# Fitting a minibinder to the strands of a bacterial Ig-like domain

An exposed stretch of β-strand poses a mixed chemical problem. Its backbone and small hydroxyl side chains are readily satisfied by water, so a binder must replace the hydrogen bonds it displaces while fitting the nonpolar groups nearby. The site studied here belonged to a bacterial Ig-like domain-containing protein from Lactobacillaceae.

Target sequence: MASQASIDTKDSTLVAGPSTTWKVADNFVSATDEAGSALKLSDITVSGTVDPTKAGRYEVTYSYTDAAGNAVTKTATITVVASQASIDTKDST

Starting minibinder, 93 residues: SREQTLARLYARIGKLRKEVVKDPKSKDARRKAIRIRRLMLRVRRVDPKVKNVSIIFADDEAEYRAELDEKGSLSFFRDGKPLEGLKPLPPVQ

The predicted pose of the binder on its target:
């Protein structure tokens, strides 16, 4: 049987921009330890990077290791899409 | 397993980093930063696809990041700014 601990995350989409930010809390939903008690985000280690100014697909991994050394992980996907600014098109008929 | 090994390394890094960010000016903080770098180098050896190792930890006050670059320089950030009181560790050859 796998560990009873669990981590729940969500995927997200951001629009690339100089003012766009990303925080680890944005993709974290909840987590429970091996006894079913709630874990806080401060109990979770997150690996990976997101550049919210650059379009791309990013993955970050949330992890928790219990006192017995058993680890649980969950990976969230952050998709940063190019800005949908006006496109100057010349419509000709 | 590789996944379990990585998760345990991340957990150890997270624990040390919590102590570093609480008192970054202390002499213990630099010693712990050196230990963090050694662990992050082990992460890179276990998963050679990772060129830069980035670990993120959030609490109620701030979001912190530790980043090991390709040359082995280790930097710490609080809310995207250099962590006050602790200079980056220089590159490793």
């Amino acid at each position: 049987m796998a560990s009873q601990a669990s981590i729940d995350t969500k995927d997200s989409t951001l629009v690339a921009g100089p003012s766009t930010t990303w925080k680890v809390a944005d993709n974290f939903v909840s987590a429970t330890d091996e006894a079913g008690s709630a874990l806080k985000l401060s109990d979770i280690t997150v690996s990976g990077t997101v550049d919210p100014t650059k379009a791309g697909r990013y993955e970050v991994t949330y992890s928790y290791t219990d006192a017995a050394g058993n680890a649980v992980t969950k990976t969230a996907t952050i998709t940063v899409v190019a800005s949908q600014a006006s496109i100057d098109t010349k419509d000709s008929t | 397993s590789r996944e379990q090994t990585l998760a345990r390394l991340y957990a150890r890094i997270g624990k040390l980093r919590k102590e570093v960010v609480k008192d970054p000016k202390s002499k213990d903080a630099r010693r712990k930063a050196i230990r963090i770098r050694r662990l992050m180098l082990r992460v890179r050896r276990v998963d050679p696809k990772v060129k830069n190792v980035s670990i993120i930890f959030a609490d109620d006050e701030a979001e912190y990041r530790a980043e090991l670059d390709e040359k082995g320089s280790l930097s710490f950030f609080r809310d995207g700014k250099p962590l006050e009181g602790l200079k980056p560790l220089p590159p490793v050859q």

All structures and binding outcomes described here came from computation rather than experiment.

Initially, the binder's first helix lay across target T45, S47, T65, G69, A71 and T73. Its first strand paired with the backbone of target V46 and G48, while its second strand and a loop met target K23. Each round mutated the working design, the best obtained up to that point. Residues below are the binder's unless marked as the target's.

## The paired strand and the first helix

Round 1 introduced S54→N + I56→Y + E63→A. In the first strand, S54 paired with target G48, and I56 paired with target V46 while touching target W22 and V24; second-strand E63 contacted target K23 and V24. Predicted affinity stood below that of the starting design. N54 bonded to target T49 instead, Y56 added a hydrogen bond to the target G48 backbone, and A63 lost contact, as did Q4 and A7 in the helix. These losses may have outweighed the additions.

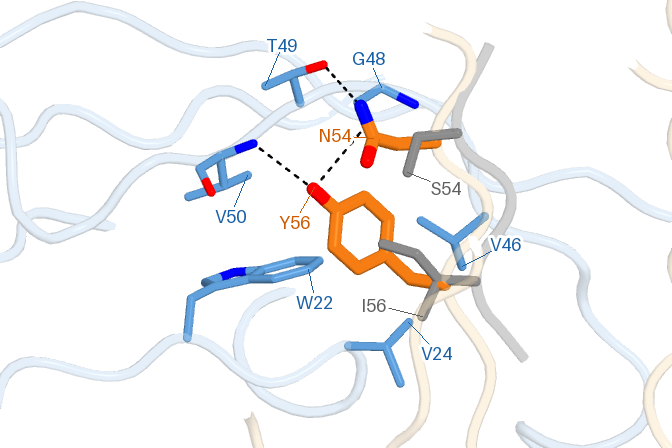
I56→Y + S54→N near target W22, V24, V46, G48 and T49, with old side chains gray, new ones orange and target residues blue. These views use one predicted model apiece and draw its polar contacts as dashes; the discussion ignores those that don't recur across predictions.

Round 2 combined D28→S + I56→M + V92→I. Only I56 had steady target contacts, unlike D28 in the second helix and V92 in the terminal loop. According to the structural model, binding was essentially unaffected, and the starting design remained. M56 added packing against target V46 and G48, perhaps offset by the loss of contacts from Q4 and A7.

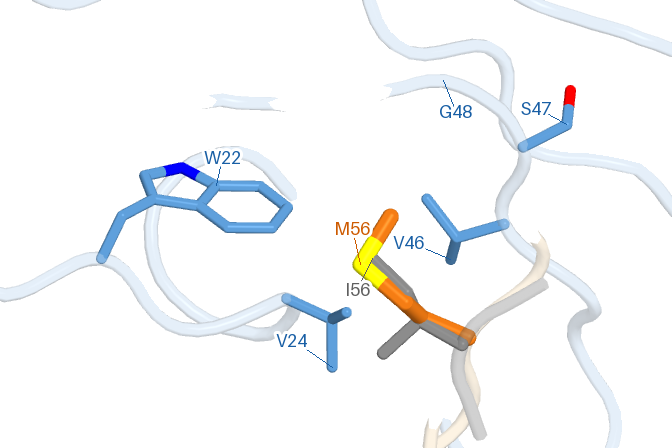
I56→M beside target W22, V24, V46, S47 and G48.

Round 3 tested Y10→K + D28→S, replacing a first-helix ring that rested on target T45 and S47. Predicted binding strength seemed higher, and this variant became the working design. K10 preserved the packing and hydrogen-bonded to target S47, while S28 made no lasting contact. A flexible, charged side chain plausibly suited this hydroxyl-rich surface, although the lysine was not tested alone.

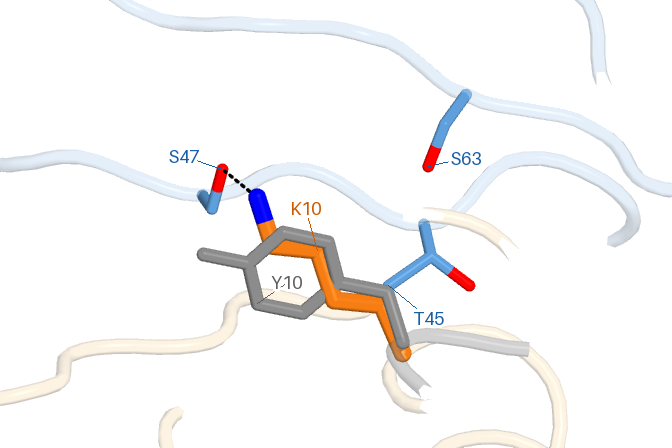
Y10→K beside target T45, S47 and S63.

Round 4 made G14→S + I56→M + E63→D. G14, in the first helix, had no stable partner; I56 lay against target W22 and V24, and E63 against target K23 and V24. Taken together, the mutations appeared to favor binding in the model, and all were kept. S14 packed against and bonded to target T45, M56 extended its packing across target V46, S47 and G48, and D63 preserved the hydrogen bond to the target V24 backbone. K18 and A58 also reached target S42 and V24, respectively. A closer overall fit seemed likely, with no single mutation identifiable as its cause.

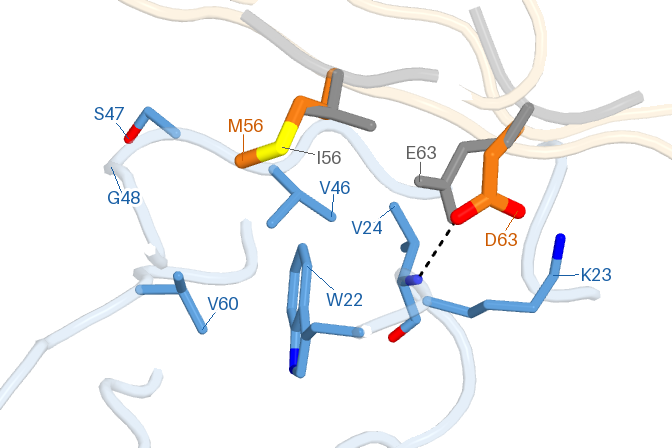
I56→M + E63→D among target W22, K23, V24, V46, S47 and G48.

Round 5 placed K27→P in the second helix, where the lysine had no regular target partner. The computed outcome, relative to the working design, was a wash. Proline likewise stayed out of contact, presumably explaining the indifference, and was not retained.

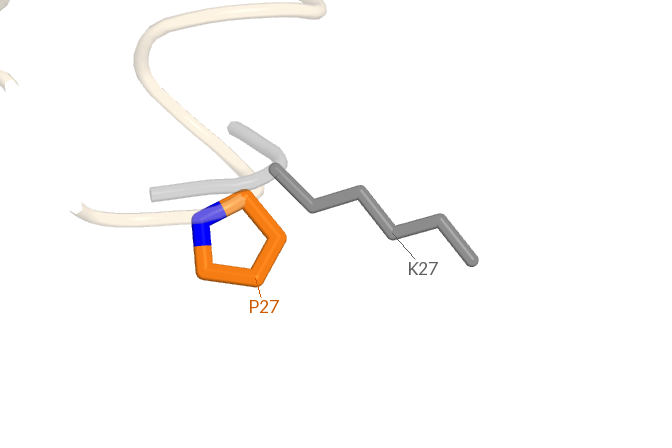
K27→P, with no target residue near enough to draw.

## Around target K23 and the nonpolar patch

Round 6 paired S54→T + D63→F. S54 had bonded to the target G48 backbone, and D63 to that of target V24, beside K23. With these mutations, the predicted complex was far weaker. No reliable binding arrangement emerged, so the cause remained uncertain, though a bulky ring might poorly replace a carboxylate next to a lysine.

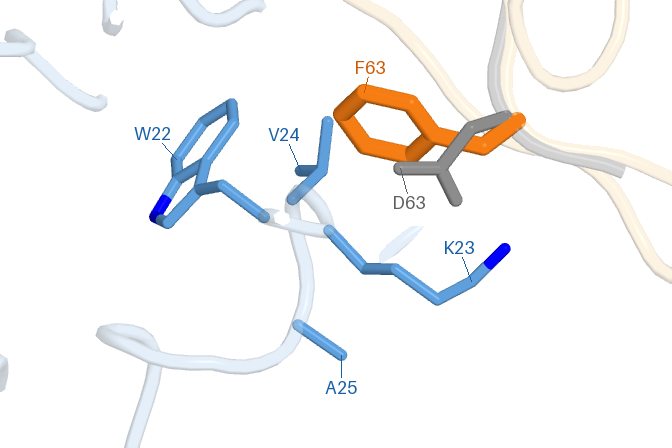
D63→F laid onto the earlier design's pose, near target W22, K23, V24 and A25.

Round 7, D63→T + D79→A, replaced both acids around target K23: D63 lay against it, and loop residue D79 formed a salt bridge with it. Computed affinity stood far below that of the working design. The binder could not be placed with confidence. Lost charge complementarity was a reasonable inference, but the two contributions could not be separated.

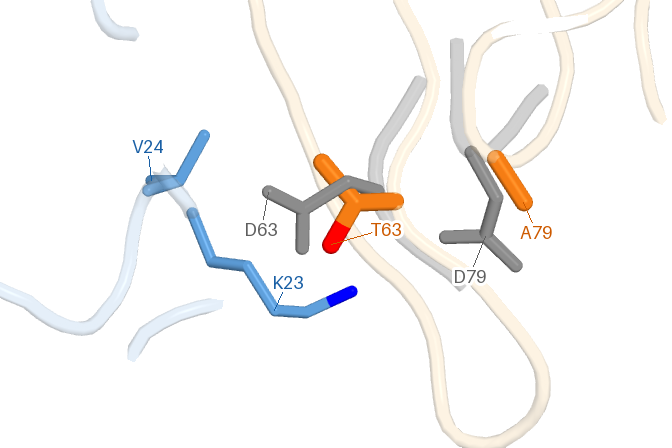
D63→T + D79→A laid onto the earlier design's pose, beside target K23 and V24.

Round 8 introduced A11→T + F57→L + A58→P. Helical A11 grazed target T45 and T65; in the first strand, F57 brushed target I44 and A58 sat against target V24 and L41. According to the model, binding decreased sharply, and no dependable pose was found. Proline lacks an amide hydrogen and restricts the backbone, so it may have distorted the strand, though the other mutations could have contributed.

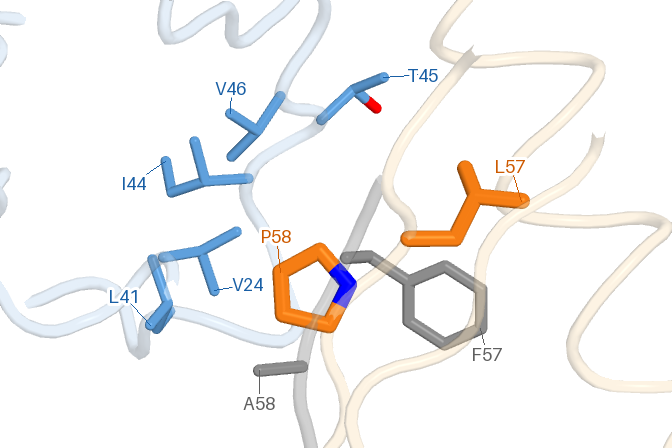
A58→P + F57→L near target V24, L41, I44, T45 and V46.

Round 9 tested K18→L + D79→E. K18 had bonded from the first helix to the target S42 backbone, and D79 had paired with target K23. Predicted binding strength seemed much lower than for the working design. E79 maintained the salt bridge, but L18 disengaged, S54 lost its backbone pairing with target G48, and M56 left target V24. Leucine's side chain cannot donate a hydrogen bond, which perhaps loosened the fit, although the longer acid might also have shifted it.

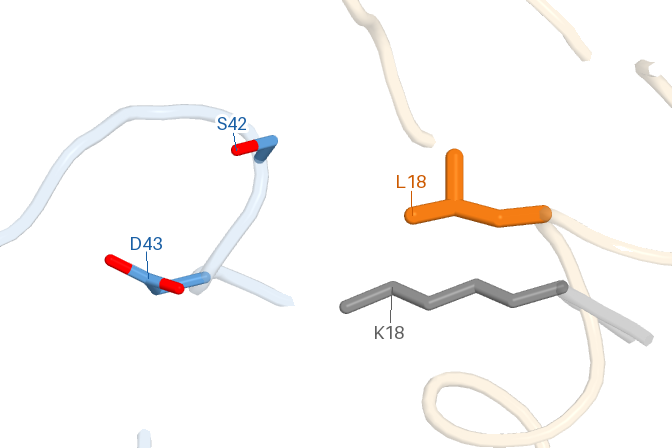
K18→L near target S42 and D43.

Round 10 combined E3→Y + Q4→R + M56→R. Early in the first helix, E3 skimmed target T73 and Q4 bonded to the target A71 backbone; M56 covered the patch around target W22, V24 and V46. Together, the mutations appeared to disfavor predicted binding strongly, and the round 4 design still stood. The model gave no trustworthy pose. Burying arginine's charge among nonpolar groups would be costly, but that explanation remained conjecture.

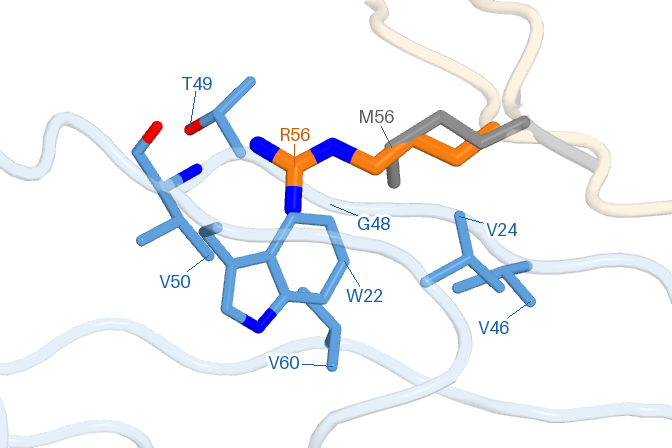
M56→R laid onto the earlier design's pose, near target W22, V24, V46, G48 and V60.

## The margins of the interface

Round 11 examined V92→I alone, at a loop position lacking any persistent target contact. The computed outcome against the working design was neither gain nor loss. Isoleucine found no partner either, so its extra carbon apparently offered nothing, and valine stayed.

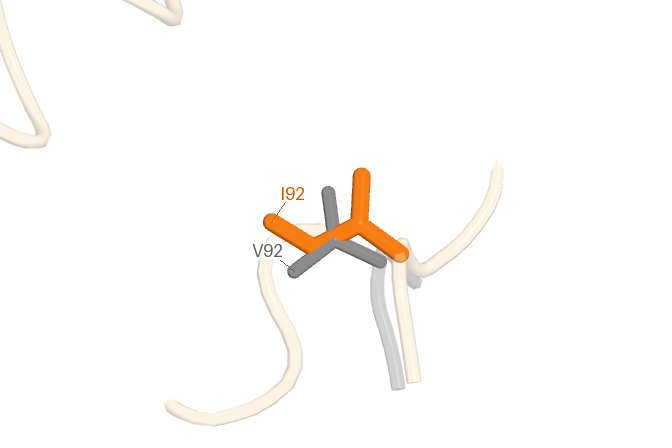
V92→I, with no target residue within drawing range.

Round 12 made R17→A, shortening a first-helix residue that had no steady hold on the target. With alanine introduced, the modelled complex was tighter, and the mutation was carried forward. A17 made no stable contact, and M56 lost its packing against target V24. The contacts did not explain the gain.

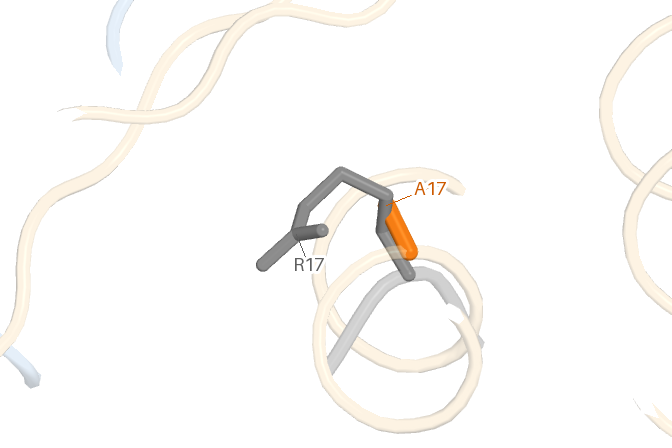
R17→A, with no target residue close enough to show.

Round 13 tested A7→G + S54→T. Helical A7 lightly touched target T65, A71 and T73, while S54 paired with target G48. Predicted affinity stood about level with that of the working design, which was retained. The G7 backbone bonded to target T65 and I55 met target T45, possibly compensating for the backbone pairing lost at T54.

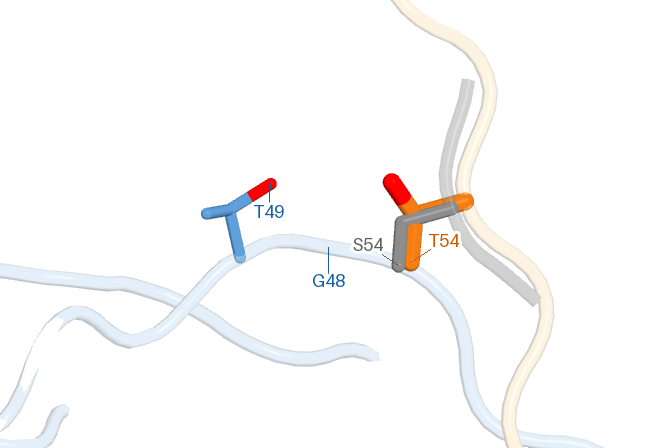
S54→T beside target G48 and T49.

Round 14 introduced E3→K + S54→G + F57→L. E3 had bonded to target T73 and S54 to target G48, while F57 grazed target V24 and I44. According to the model, the combination decreased binding. G54 kept the backbone pairing, L57 only brushed target V24, and M56 reached target V60, but K3 and S14 lacked the hydrogen bonds to target T73 and T45. Those losses, or a more flexible strand, could have been responsible.

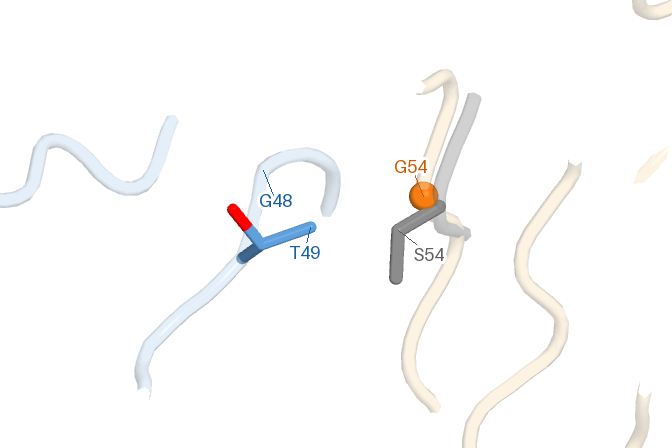
S54→G beside target G48 and T49.

Round 15 placed S1→D at the amino terminus, where serine had no consistent target partner. Modelled binding strength seemed level with the working design. Aspartate also remained unengaged, suggesting that the added charge mattered little, and it was not adopted.

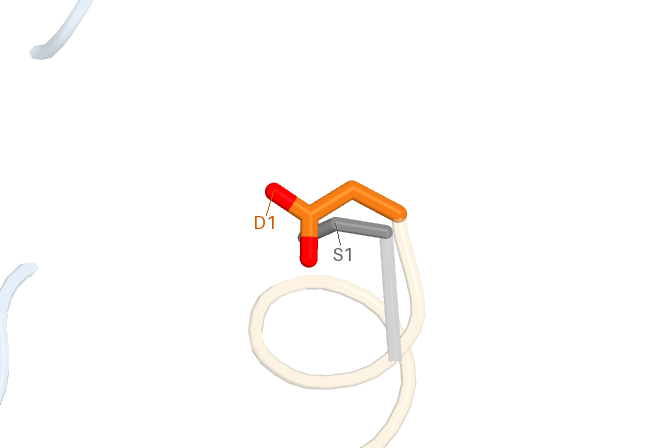
S1→D, with no target residue near enough to appear.

## The helix face over target T45 and S47

Round 16 paired K10→R + S14→A, whose original side chains touched and hydrogen-bonded to target S47 and T45, respectively. Taken as a pair, they appeared binding-neutral in the model and were not kept. Both new residues preserved the packing without the hydrogen bonds, implying that those bonds were dispensable here, at least with position 10 still positively charged.

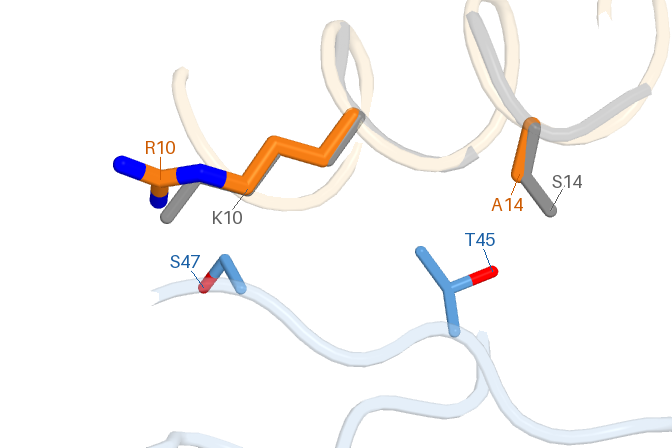
K10→R + S14→A over target T45 and S47.

Round 17 made K10→F + S14→A + D63→E, altering the same partners of target S47 and T45 along with the acid beside target K23 and V24. The predicted outcome, compared with the working design, was a loss. F10 and A14 retained only packing, and E63 reproduced the aspartate's contacts, while M56 regained target V24 but left target S47 and G48. Since A14 had been tolerated alongside arginine, the uncharged ring or the longer acid seemed the likelier cause.

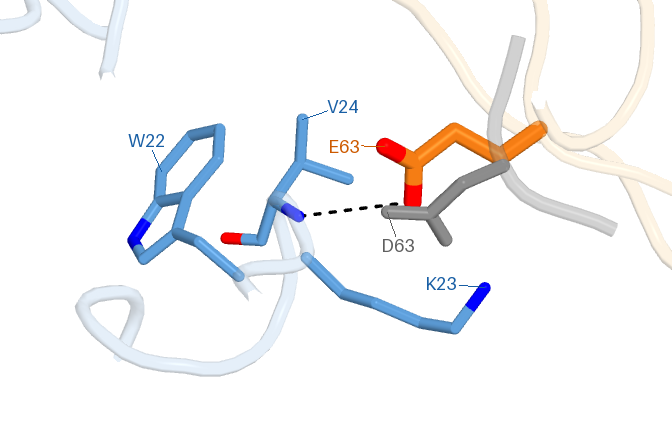
D63→E beside target W22, K23 and V24.

Round 18 tested R8→N + K10→M, replacing helix residues that bonded to the target G69 backbone and to target S47. With both introduced, the modelled complex was much weaker. N8 scarcely reached the target, M10 touched target S47 without bonding, and Q4 moved its hydrogen bond from target A71 to G69. Shorter reach at position 8 and the removal of positive charge were plausible, inseparable causes.

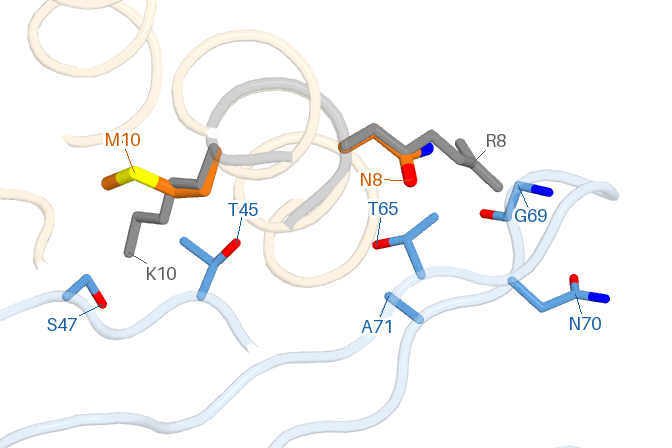
R8→N + K10→M near target T45, S47, T65, G69, N70 and A71.

## The interface as a whole

The best design emerged from round 12 and carried Y10→K + G14→S + R17→A + D28→S + I56→M + E63→D. Its interface was modelled with confidence, and its predicted binding was far better than that of the start.

Final sequence: SREQTLARLKARISKLAKEVVKDPKSKSARRKAIRIRRLMLRVRRVDPKVKNVSIMFADDEADYRAELDEKGSLSFFRDGKPLEGLKPLPPVQ

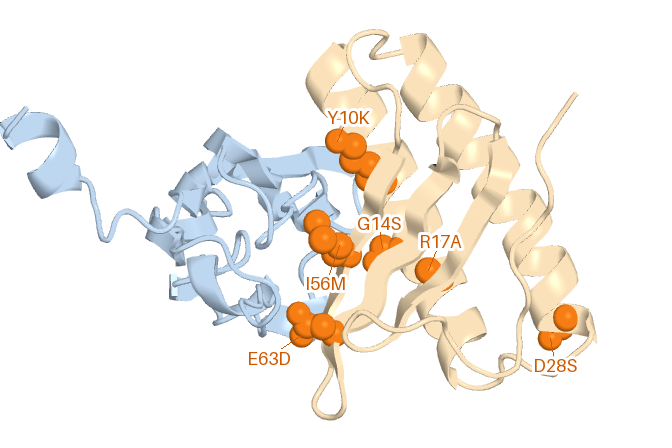
The final complex, with the target pale blue, the binder pale orange and side chains differing from the start as orange spheres.

The predictions favored a strand paired through positions 54 and 56 with target G48 and V46, carrying serine at 54 and a flexible nonpolar side chain at 56 against target W22 and V46. Beside target K23 and V24, they favored an acid at 63, with aspartate in the best combination. D79 was also retained, although its salt bridge was not among the final contacts.

Along the helix, the preferred surface was polar: E3, Q4, R8 and K18 hydrogen-bonded to target T73, A71, G69 and S42, respectively. A long, positive side chain at 10 suited target S47, a small one at 14 suited target T45, and alanine was preferred to arginine at 17.

The predictions disfavored combinations with nonpolar residues at 10 or 18, a shortened side chain at 8, tyrosine or arginine at 56, proline at 58, or no acid at 63. Because each arrived with other mutations, these were patterns to avoid rather than isolated effects.